# Side-chain replacements in a nanobody against a Moraxellaceae JAB domain protein

Target, a JAB domain-containing protein from Moraxellaceae: MIKHIFTFDNLSPIKNILIEDIVIKYMRQYQQIEKGLPEACGILMGEKRGINQEYLILKHISMPQHSDIRQPYYYHRQTKGHQEILNHYHKLTNGTIQYMGEWHTHPQKIAKPSLTDYIAWLQTCKYFSNVVLIFYIVGNEQDWIGIQMNERIFEPIEYELES

Starting nanobody: QVQLQESGGGVVGPGGSLRLACAFSGRTSSINLMAWFRQTPGEERDFVAAILWDGSLISYGDFVEGRFTITRDNAKNTVNLQMNFLKPEDTADYYCAAGRFTPNRVKLDYWGQGTQVTVSS

Modelled complex:
């Protein structure tokens, strides 16, 4: 089982994020590799582990839903199809699986957050005071991942694949 | 102390144009992010446009669709929003905001009082 492991420095509230390869492959089904393809987005779901909740494990995503409005602020957990998917996994796992953040696609080869992304994430984090959220951007060749707590943003310092 | 004052709001017909201005005083070098938001009653604020003080990054909300342009006038210490091809859906209170942006931190701590834009049919 291939796992993606992201490591953060001692200034971060999180030590590691672990993502199973299949989760990333599901997001990459929506890459904007052809001109005119719409932006895709969804939520990230998983578990927090460790005494200080410093280990994050992404296990599931929601896919774009038919009812989605493709705007910067539709990431709120009130979006119909995405909230139903979250509620399903939360109930099935007796509360172990939680909302962990959001993902979306960029049409660029190397994904980097836009100013729009940073502003949208700040607004999302207002609803999650002192909670760490993961933000993942799918690029056409290279993705971007970060975490945010309140106004502070952290990027991993190391990345490895583990078989 | 940072102060923001919007101006340029008003009433215009569909397809018309307005230019909003945000006068900025008391800014320190740590304040490098300026933005416009809009709000209709009972709704959350929508992102309209943002610009870094040095002009290096500009972003627009999706609904803008190339109709609005944010600019900064360094000499006048203002941030302007040129709004063209206005639609009734653009009717809202428009707010200027300012804060700090780095790749490691984003804040919008300062907000103006708003200026009303009405696009009447």
């Amino acid at each position: 089982m291939i796992k993606h492991i992201f490591t953060f420095d001692n200034l971060s509230p999180i030590k590691n994020i672990l993502i199973e390869d299949i989760v990333i492959k599901y997001m990459r089904q929506y890459q904007q590799i052809e001109k005119g393809l719409p932006e895709a987005c969804g939520i990230l779901m998983g578990e927090k582990r460790g005494i200080n909740q410093e280990y994050l494990i992404l296990k599931h995503i929601s896919m774009p839903q038919h009812s989605d409005i493709r705007q910067p602020y539709y990431y709120h957990r009130q979006t119909k199809g995405h909230q139903e998917i979250l509620n399903h996994y939360h109930k099935l796992t007796n509360g172990t699986i939680q909302y962990m953040g959001e993902w979306h696609t960029h049409p660029q080869k190397i994904a980097k957050p836009s100013l729009t992304d940073y502003i949208a994430w700040l607004q999302t984090c207002k609803y999650f005071s002192n909670v760490v959220l993961i933000f993942y951007i799918v690029g056409n060749e290279q993705d971007w991942i970060g975490i945010q707590m309140n106004e502070r943003i952290f990027e991993p310092i190391e990345y490895e694949l583990e078989s | 102390q940072v102060q923001l004052q919007e101006s340029g709001g008003g009433v215009v017909g569909p397809g018309g144009s307005l230019r909003l201005a945000c006068a900025f005083s008391g800014r320190t070098s740590s304040i490098n992010l300026m933005a416009w938001f809009r709000q209709t009653p009972g709704e959350e604020r929508d992102f309209v446009a943002a610009i870094l003080w040095d002009g290096s990054l500009i972003s627009y909300g999706d609904f803008v669709e190339g109709r609005f342009t944010i600019t900064r006038d360094n000499a006048k210490n203002t941030v302007n929003l040129q709004m063209n091809f206005l639609k009734p859906e653009d009717t809202a209170d428009y707010y200027c905001a300012a804060g700090r942006f780095t790749p490691n931190r984003v804040k919008l701590d300062y907000w103006g009082q708003g200026t009303q834009v009405t696009v009447s049919s």

The site on the target combines a helical face, bearing Leu115, Thr116, Tyr118, Ile119 and Leu122, with a loop and strand running from Glu151 to Ile153. The nanobody's CDR1, CDR2 and framework meet the helix, while CDR3 spans both parts. Residues are numbered sequentially along each chain, not by an antibody scheme.

All structures and binding effects here are computational predictions, not measurements. Each round makes replacements in the reference, the best nanobody up to that point, and is compared with it.

## 1. Positions 103 and 105

Two CDR3 residues change, proline 103 to phenylalanine and arginine 105 to histidine. Pro103 grazes target Tyr118 and Ile153, and Arg105 lies against target Glu151. The modelled interface deteriorates sharply. No reliable binding pose emerges, so neither replacement can be singled out, and both are dropped.

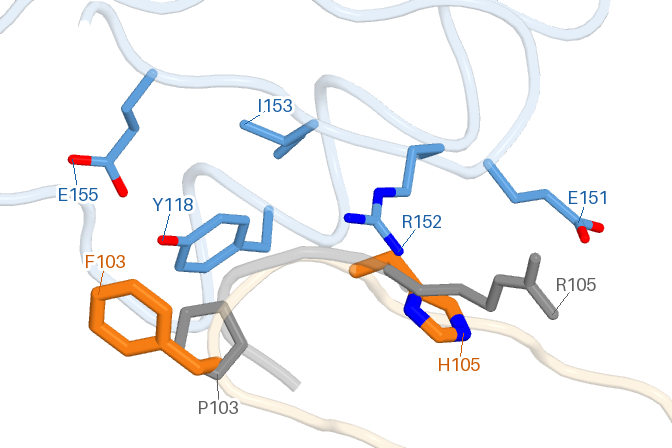
Pro103 to Phe and Arg105 to His near target Tyr118, Glu151 and Ile153, with old side chains gray, new ones orange and target residues blue. Only one of the repeated predictions is pictured each time, with dashes for its possible hydrogen bonds; only those that persist from model to model count as bonds in the text.

## 2. Position 106

The replacement is valine 106 to leucine, in CDR3. Val106 rests on target Leu122 and forms a main-chain hydrogen bond with Glu151. Predicted binding is essentially unchanged, and the reference stays. Leucine keeps both contacts and also reaches target Tyr118 and Ile119, but these additions bring no evident gain.

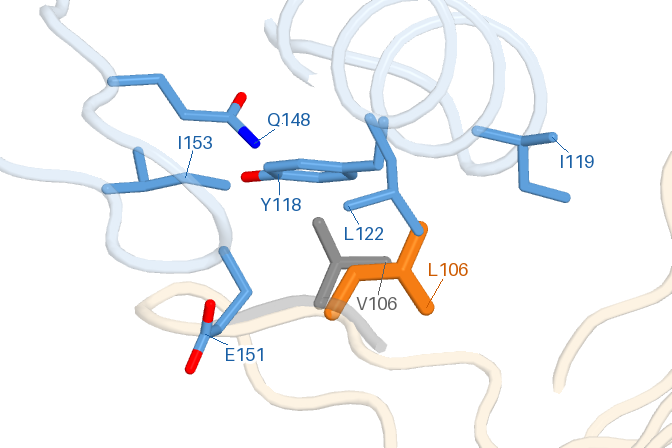
Val106 to Leu beside target Tyr118, Ile119, Leu122 and Glu151.

## 3. Position 105

This round changes arginine 105 to leucine at the contact with target Glu151. The variant is predicted to bind more tightly and becomes the reference. Leucine still lies against Glu151, while binder Asn104 gains a hydrogen bond to the target Ile153 backbone and Val106 reaches Tyr118. Arginine made no salt bridge in the starting model, so a shorter nonpolar side chain may seat the loop better at little cost.

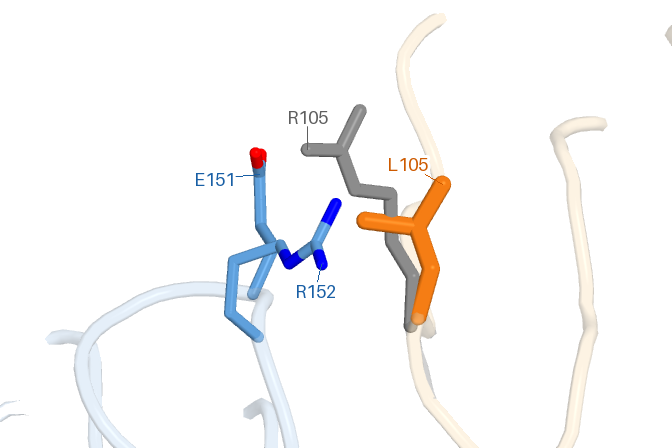
Arg105 to Leu beside target Glu151 and Arg152.

## 4. Positions 101, 103, 104 and 108

CDR3 receives phenylalanine 101 to methionine, proline 103 to alanine, asparagine 104 to alanine and leucine 108 to tryptophan. On the target, Phe101 covers Leu115 and Tyr118, Pro103 skims Tyr118 and Ile153, Asn104 hydrogen-bonds to Ile153, and Leu108 meets Leu122. The set is predicted to destabilize the complex severely and is discarded. No dependable pose remains, perhaps because several anchors change at once.

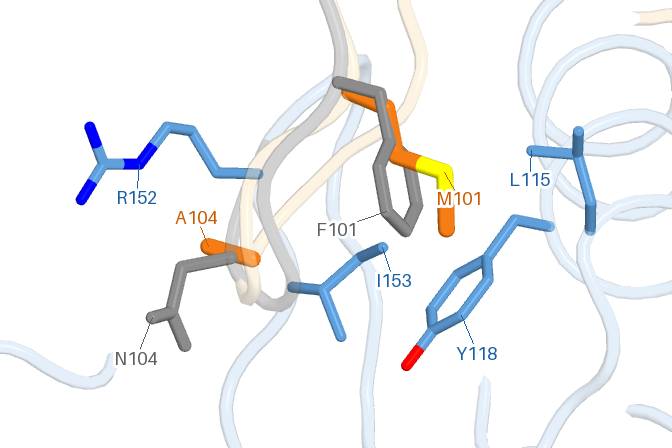
Asn104 to Ala and Phe101 to Met, overlaid on the reference pose near target Leu115, Tyr118 and Ile153.

## 5. Positions 105 and 108

The replacements are leucine 105 to arginine and leucine 108 to glutamine, whose original side chains contact target Glu151 and Leu122, respectively. Predicted binding is greatly impaired, and the reference stands. The variant has no credible pose, although only Gln108 distinguishes it from the starting nanobody. A polar amide probably suits the nonpolar Leu122 surface poorly.

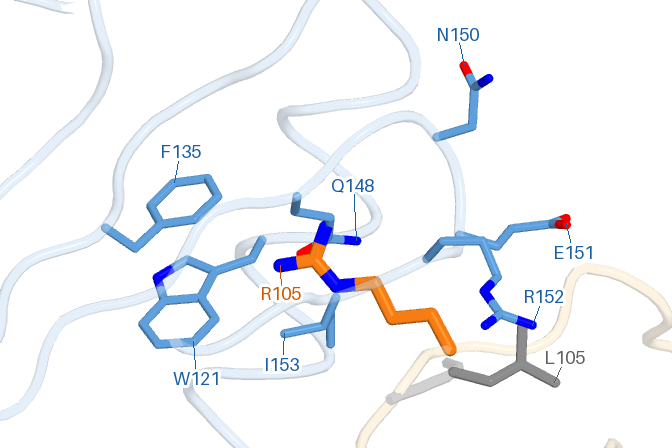
Leu105 to Arg, overlaid on the reference pose near target Glu151, Arg152 and Ile153.

## 6. Positions 57 and 108

Leucine 57 to glutamate in CDR2 accompanies leucine 108 to phenylalanine in CDR3. Leu57 only brushes target Leu115, and Leu108 sits on Leu122. The modelled interface improves, and both are carried forward.

Glu57 packs against target Leu115 and hydrogen-bonds to its backbone, binder Leu52 joins it on Leu115, and Phe108 keeps the Leu122 contact. Framework contacts with target Thr116, Ile119 and Gln123 are lost. The new hydrogen bond is a plausible source of the gain, though this round cannot separate the two replacements.

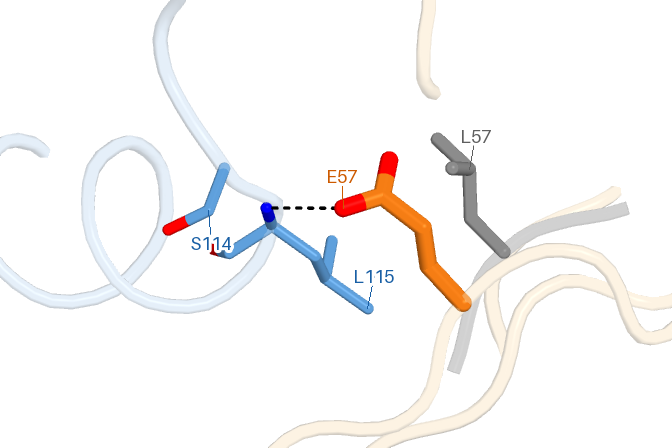
Leu57 to Glu beside target Ser114 and Leu115.

## 7. Position 57

Next comes glutamate 57 to isoleucine, at the residue bonded to the target Leu115 backbone. The change is predicted to impair binding, so glutamate stays. Isoleucine still contacts Leu115 but cannot form the side-chain bond, and binder Leu52 loses its hold on Leu115. Some framework contacts return without compensating, suggesting that this position benefits from a hydrogen-bond acceptor.

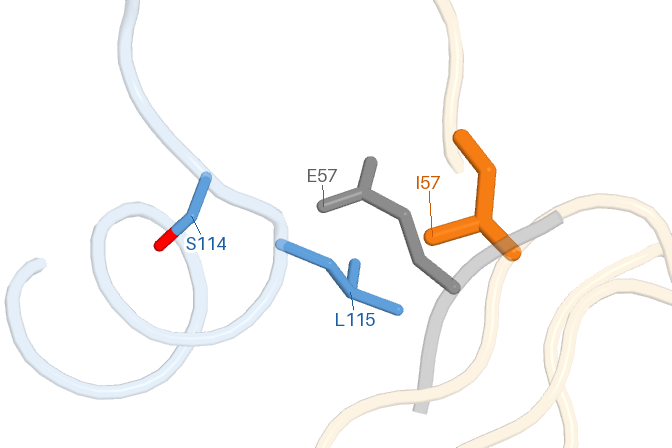
Glu57 to Ile beside target Ser114 and Leu115.

## 8. Positions 53, 105, 106 and 107

This round combines tryptophan 53 to serine, leucine 105 to arginine, valine 106 to glycine and lysine 107 to glycine. Trp53, in CDR2, has no persistent target contact. The other three all engage target Glu151, with Leu105 also on Arg152 and Val106 on Leu122 and Ile153. The variant is predicted to bind far more weakly and is not kept.

Arg105 forms a salt bridge with target Glu151, but the glycines give up their packing and binder Asn104 loses a bond to Ile153. Lost nonpolar contact and a more flexible loop probably outweigh the charge pair.

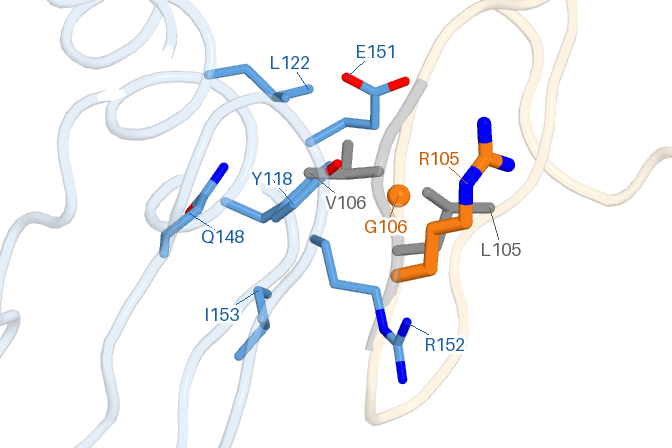
Val106 to Gly and Leu105 to Arg near target Leu122, Glu151, Arg152 and Ile153.

## 9. Position 105

The single replacement is leucine 105 to threonine, where leucine lies across target Glu151 and Arg152. The modelled interface deteriorates, and leucine is retained. Threonine makes only glancing contact with target Glu151 and Ile153, and is probably too short to cover the same surface.

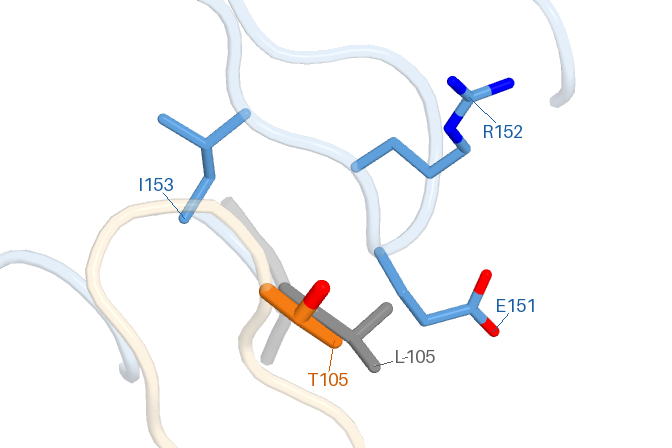
Leu105 to Thr beside target Glu151, Arg152 and Ile153.

## 10. Position 51

In CDR2, isoleucine 51 to phenylalanine alters a residue in marginal contact with target Leu115. Predicted binding holds about level, leaving the reference as it is. Phenylalanine is just as peripheral, so its extra bulk apparently offers the interface nothing.

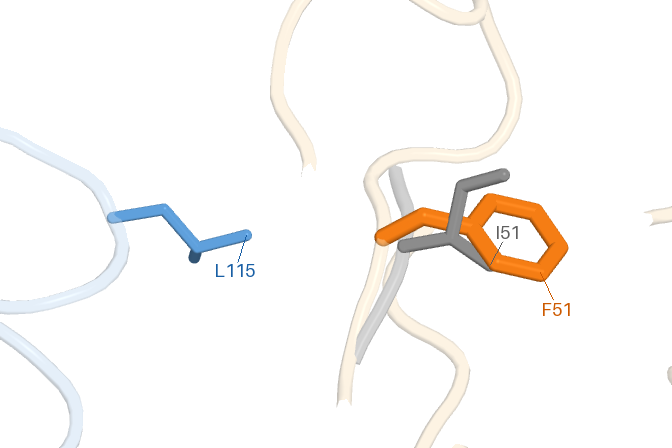
Ile51 to Phe near target Leu115.

## 11. Positions 103 to 106

The replacements are proline 103 to phenylalanine, asparagine 104 to alanine, leucine 105 to arginine and valine 106 to proline. This stretch follows target Glu151 to Ile153, hydrogen-bonded through Asn104 and Val106. The combination is predicted to destabilize the complex markedly and is set aside.

The bonds to target Glu151 and Ile153 vanish, Ala104 and Pro106 contact Tyr118, and Arg105 lies near the like-charged target Arg152. Proline lacks a backbone NH to donate, which may help break the main-chain pairing.

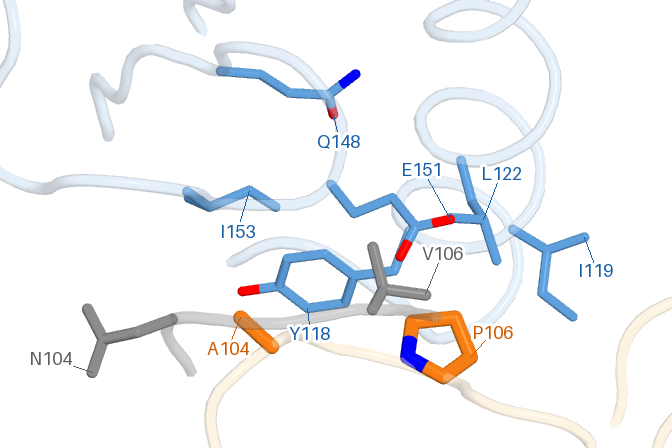
Val106 to Pro and Asn104 to Ala near target Tyr118, Ile119, Glu151 and Ile153.

## 12. Position 103

Proline 103 to phenylalanine is now made alone. The proline lightly touches target Tyr118, Ile153 and Glu155. Weaker binding is predicted, and the reference is unchanged. The aromatic ring gains no packing, and neighbouring Asn104 loses a bond to the target Ile153 backbone, suggesting that phenylalanine disturbs the loop.

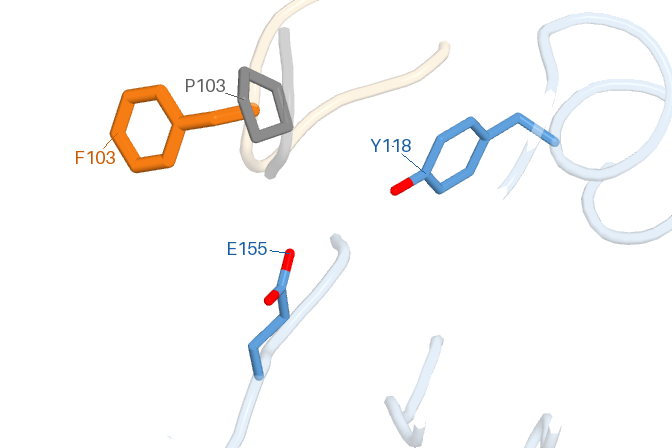
Pro103 to Phe near target Tyr118 and Glu155.

## 13. Positions 29, 58, 103 and 106

This round makes serine 29 to aspartate, isoleucine 58 to glutamine, proline 103 to lysine and valine 106 to phenylalanine. Ser29, in CDR1, has no steady contact, Ile58 and Pro103 only skim the target, and Val106 sits on target Leu122 and Ile153. The set is predicted to stabilize the complex and becomes the reference.

Phe106 contacts target Leu115, Tyr118, Ile119, Leu122 and Ile153 while keeping the main-chain bond to Glu151. The other three remain peripheral. Around target Leu115, binder Ala50 gains contact as Leu33 and Phe101 lose it, and Phe101 reaches Ile153. A ring filling the space between helix and strand is the likeliest explanation, although it is not tested alone.

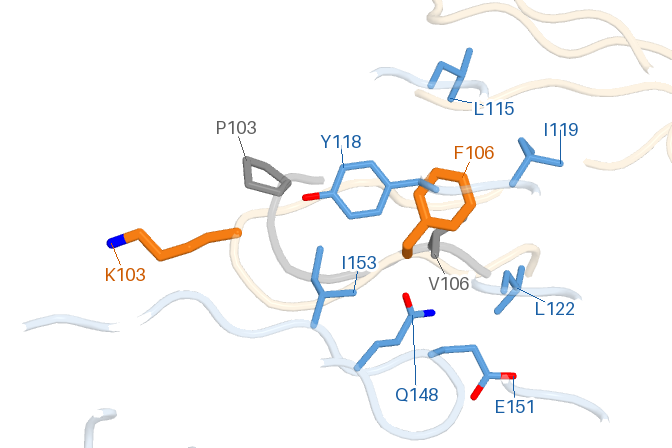
Val106 to Phe and Pro103 to Lys near target Leu115, Tyr118, Ile119, Leu122 and Ile153.

## 14. Position 104

Asparagine 104 to alanine changes a residue that bonds to the target Ile153 backbone through both its main chain and its side chain. The modelled interface deteriorates, so asparagine stays. Only the main-chain bond survives, and binder Phe101 and Phe106 both lose contact with Ile153. The amide appears to hold CDR3 against the strand.

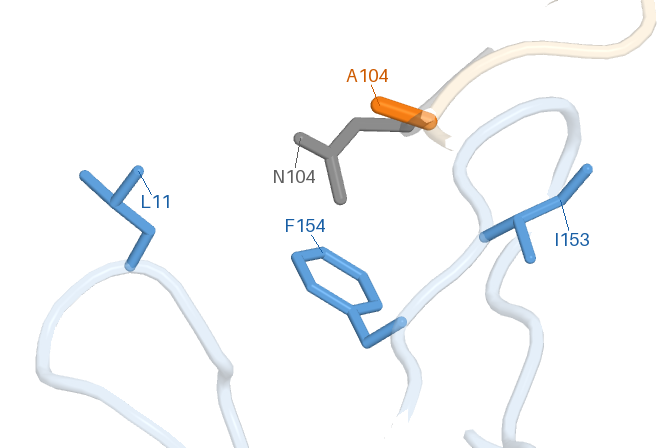
Asn104 to Ala near target Leu11, Ile153 and Phe154.

## 15. Position 59

The replacement is serine 59 to phenylalanine in CDR2. Ser59 sits against target Leu115 and Thr116 and hydrogen-bonds to the latter. Predicted binding is much weaker, and serine is kept. Phenylalanine contacts only Leu115, binder Ala50 and Leu52 lose that residue, and framework Glu44 loses its salt bridge with target Lys126. The ring probably both removes a hydrogen bond and crowds a close fit.

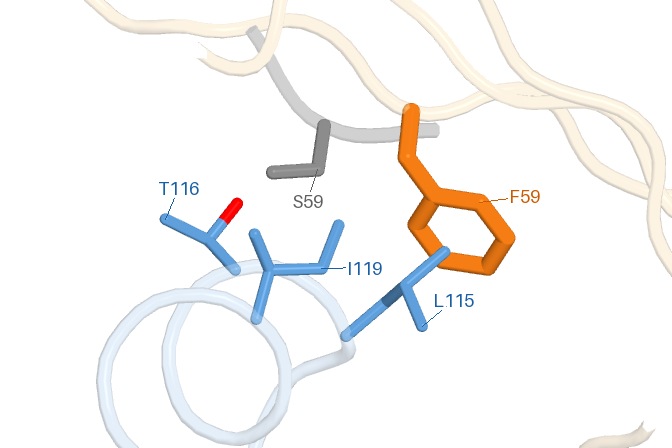
Ser59 to Phe beside target Leu115, Thr116 and Ile119.

## 16. Positions 33 and 105

Leucine 33 to serine in CDR1 is paired with leucine 105 to isoleucine. Leu33 now just brushes target Leu115, and Leu105 rests on Glu151. The pair is predicted to impair binding substantially and is dropped. Ser33 has no lasting contact, while Ile105 still meets Glu151. Contacts elsewhere with target Leu115, Lys126 and Ile153 disappear, but the modest local changes do not readily explain so large an effect.

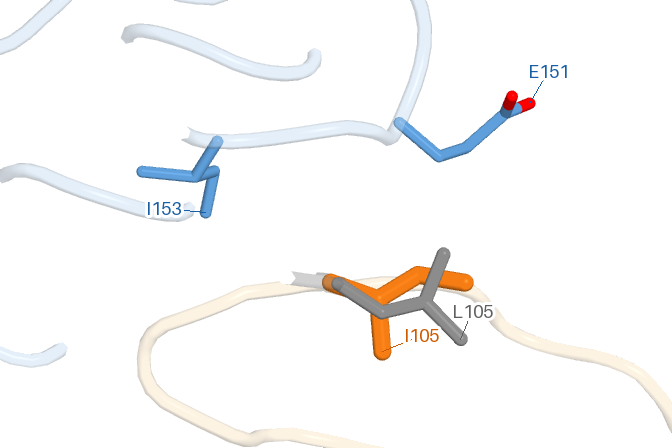
Leu105 to Ile beside target Glu151 and Ile153.

## 17. Positions 57, 58, 105 and 106

Four starting residues return: glutamate 57 to leucine, glutamine 58 to isoleucine, leucine 105 to arginine and phenylalanine 106 to valine. On the target, Glu57 bonds to Leu115, Gln58 grazes it, Leu105 meets Glu151, and Phe106 bridges helix and strand. The modelled interface deteriorates greatly, and the reference stands. The bond to Leu115 is gone, and Val106 reaches neither Leu115 nor Ile119. Both losses probably matter, though their shares are unknown.

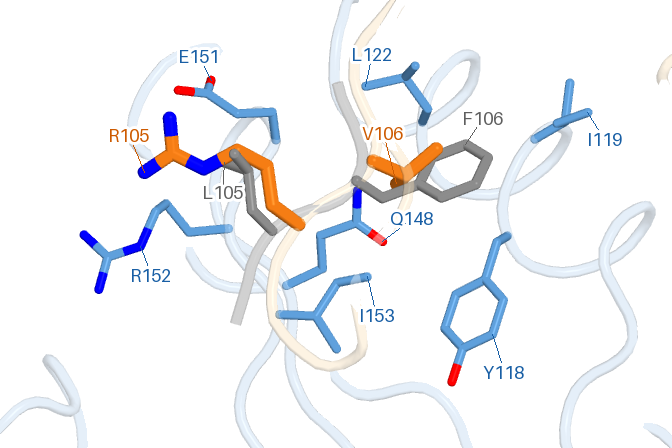
Phe106 to Val and Leu105 to Arg near target Tyr118, Ile119, Leu122 and Glu151.

## 18. Positions 52, 104, 105 and 108

The replacements are leucine 52 to glutamine, asparagine 104 to serine, leucine 105 to asparagine and phenylalanine 108 to glutamine. On the target, Leu52 contacts Leu115, Asn104 bonds to Ile153, Leu105 meets Glu151, and Phe108 covers Ile119 and Leu122. The variant is predicted to bind far more weakly and is discarded. It yields no trustworthy pose, plausibly because three nonpolar contact residues turn polar together.

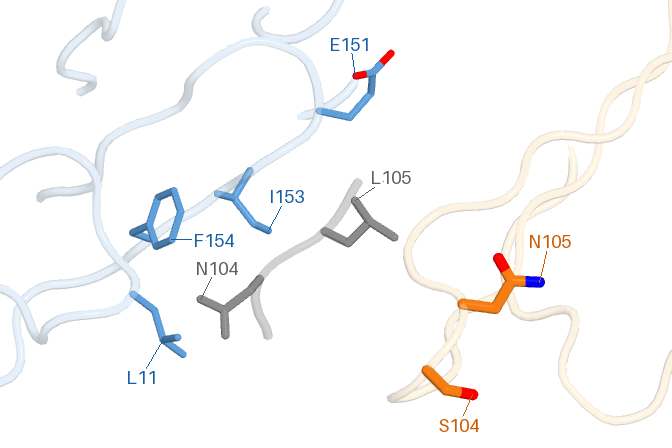
Asn104 to Ser and Leu105 to Asn, overlaid on the reference pose near target Glu151, Ile153 and Phe154.

## The final design

The best nanobody comes from round 13 and carries Asp29, Glu57, Gln58, Lys103, Leu105, Phe106 and Phe108. Its interface is modelled with confidence, and it is predicted to bind far more tightly than the starting nanobody.

Final nanobody: QVQLQESGGGVVGPGGSLRLACAFSGRTDSINLMAWFRQTPGEERDFVAAILWDGSEQSYGDFVEGRFTITRDNAKNTVNLQMNFLKPEDTADYYCAAGRFTKNLFKFDYWGQGTQVTVSS

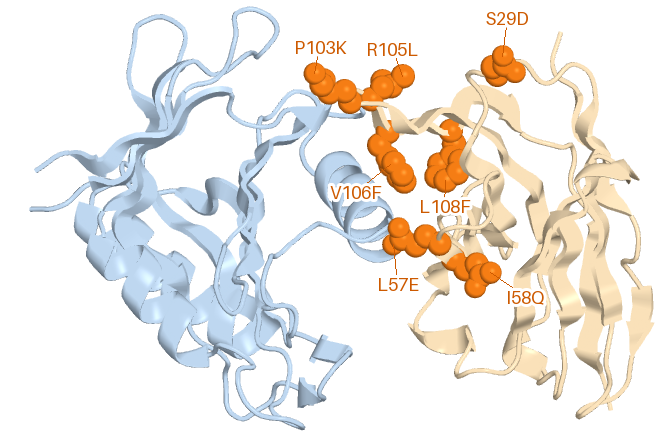
The final complex, with the target pale blue, the nanobody pale orange and side chains that differ from the start as orange spheres.

## What the predictions favor

The predictions favor nonpolar cover for the target's helical face. Binder Phe106 is central, spanning Leu115, Tyr118, Ile119, Leu122 and Ile153, with Phe101, Phe108, Phe47, Ala50 and Leu52 around it. Leucine is the preferred residue among those tried at 105, even beside the acidic target Glu151.

Hydrogen bonds frame this packing. Binder Glu57 accepts one from the target Leu115 backbone, the small Ser59 bonds to Thr116, and the Asn104 amide bonds to the Ile153 backbone. The main chain at 104 and 106 pairs with target Ile153 and Glu151, while framework Glu44 engages Lys126 and Tyr127.

The predictions argue against phenylalanine at 59 or 103, a short side chain at 105, glutamine at 108, and removing the hydrogen-bonding groups at 57 or 104. Glycine or proline at 106 and serine at 33 also look unfavorable, although these appear only alongside other replacements.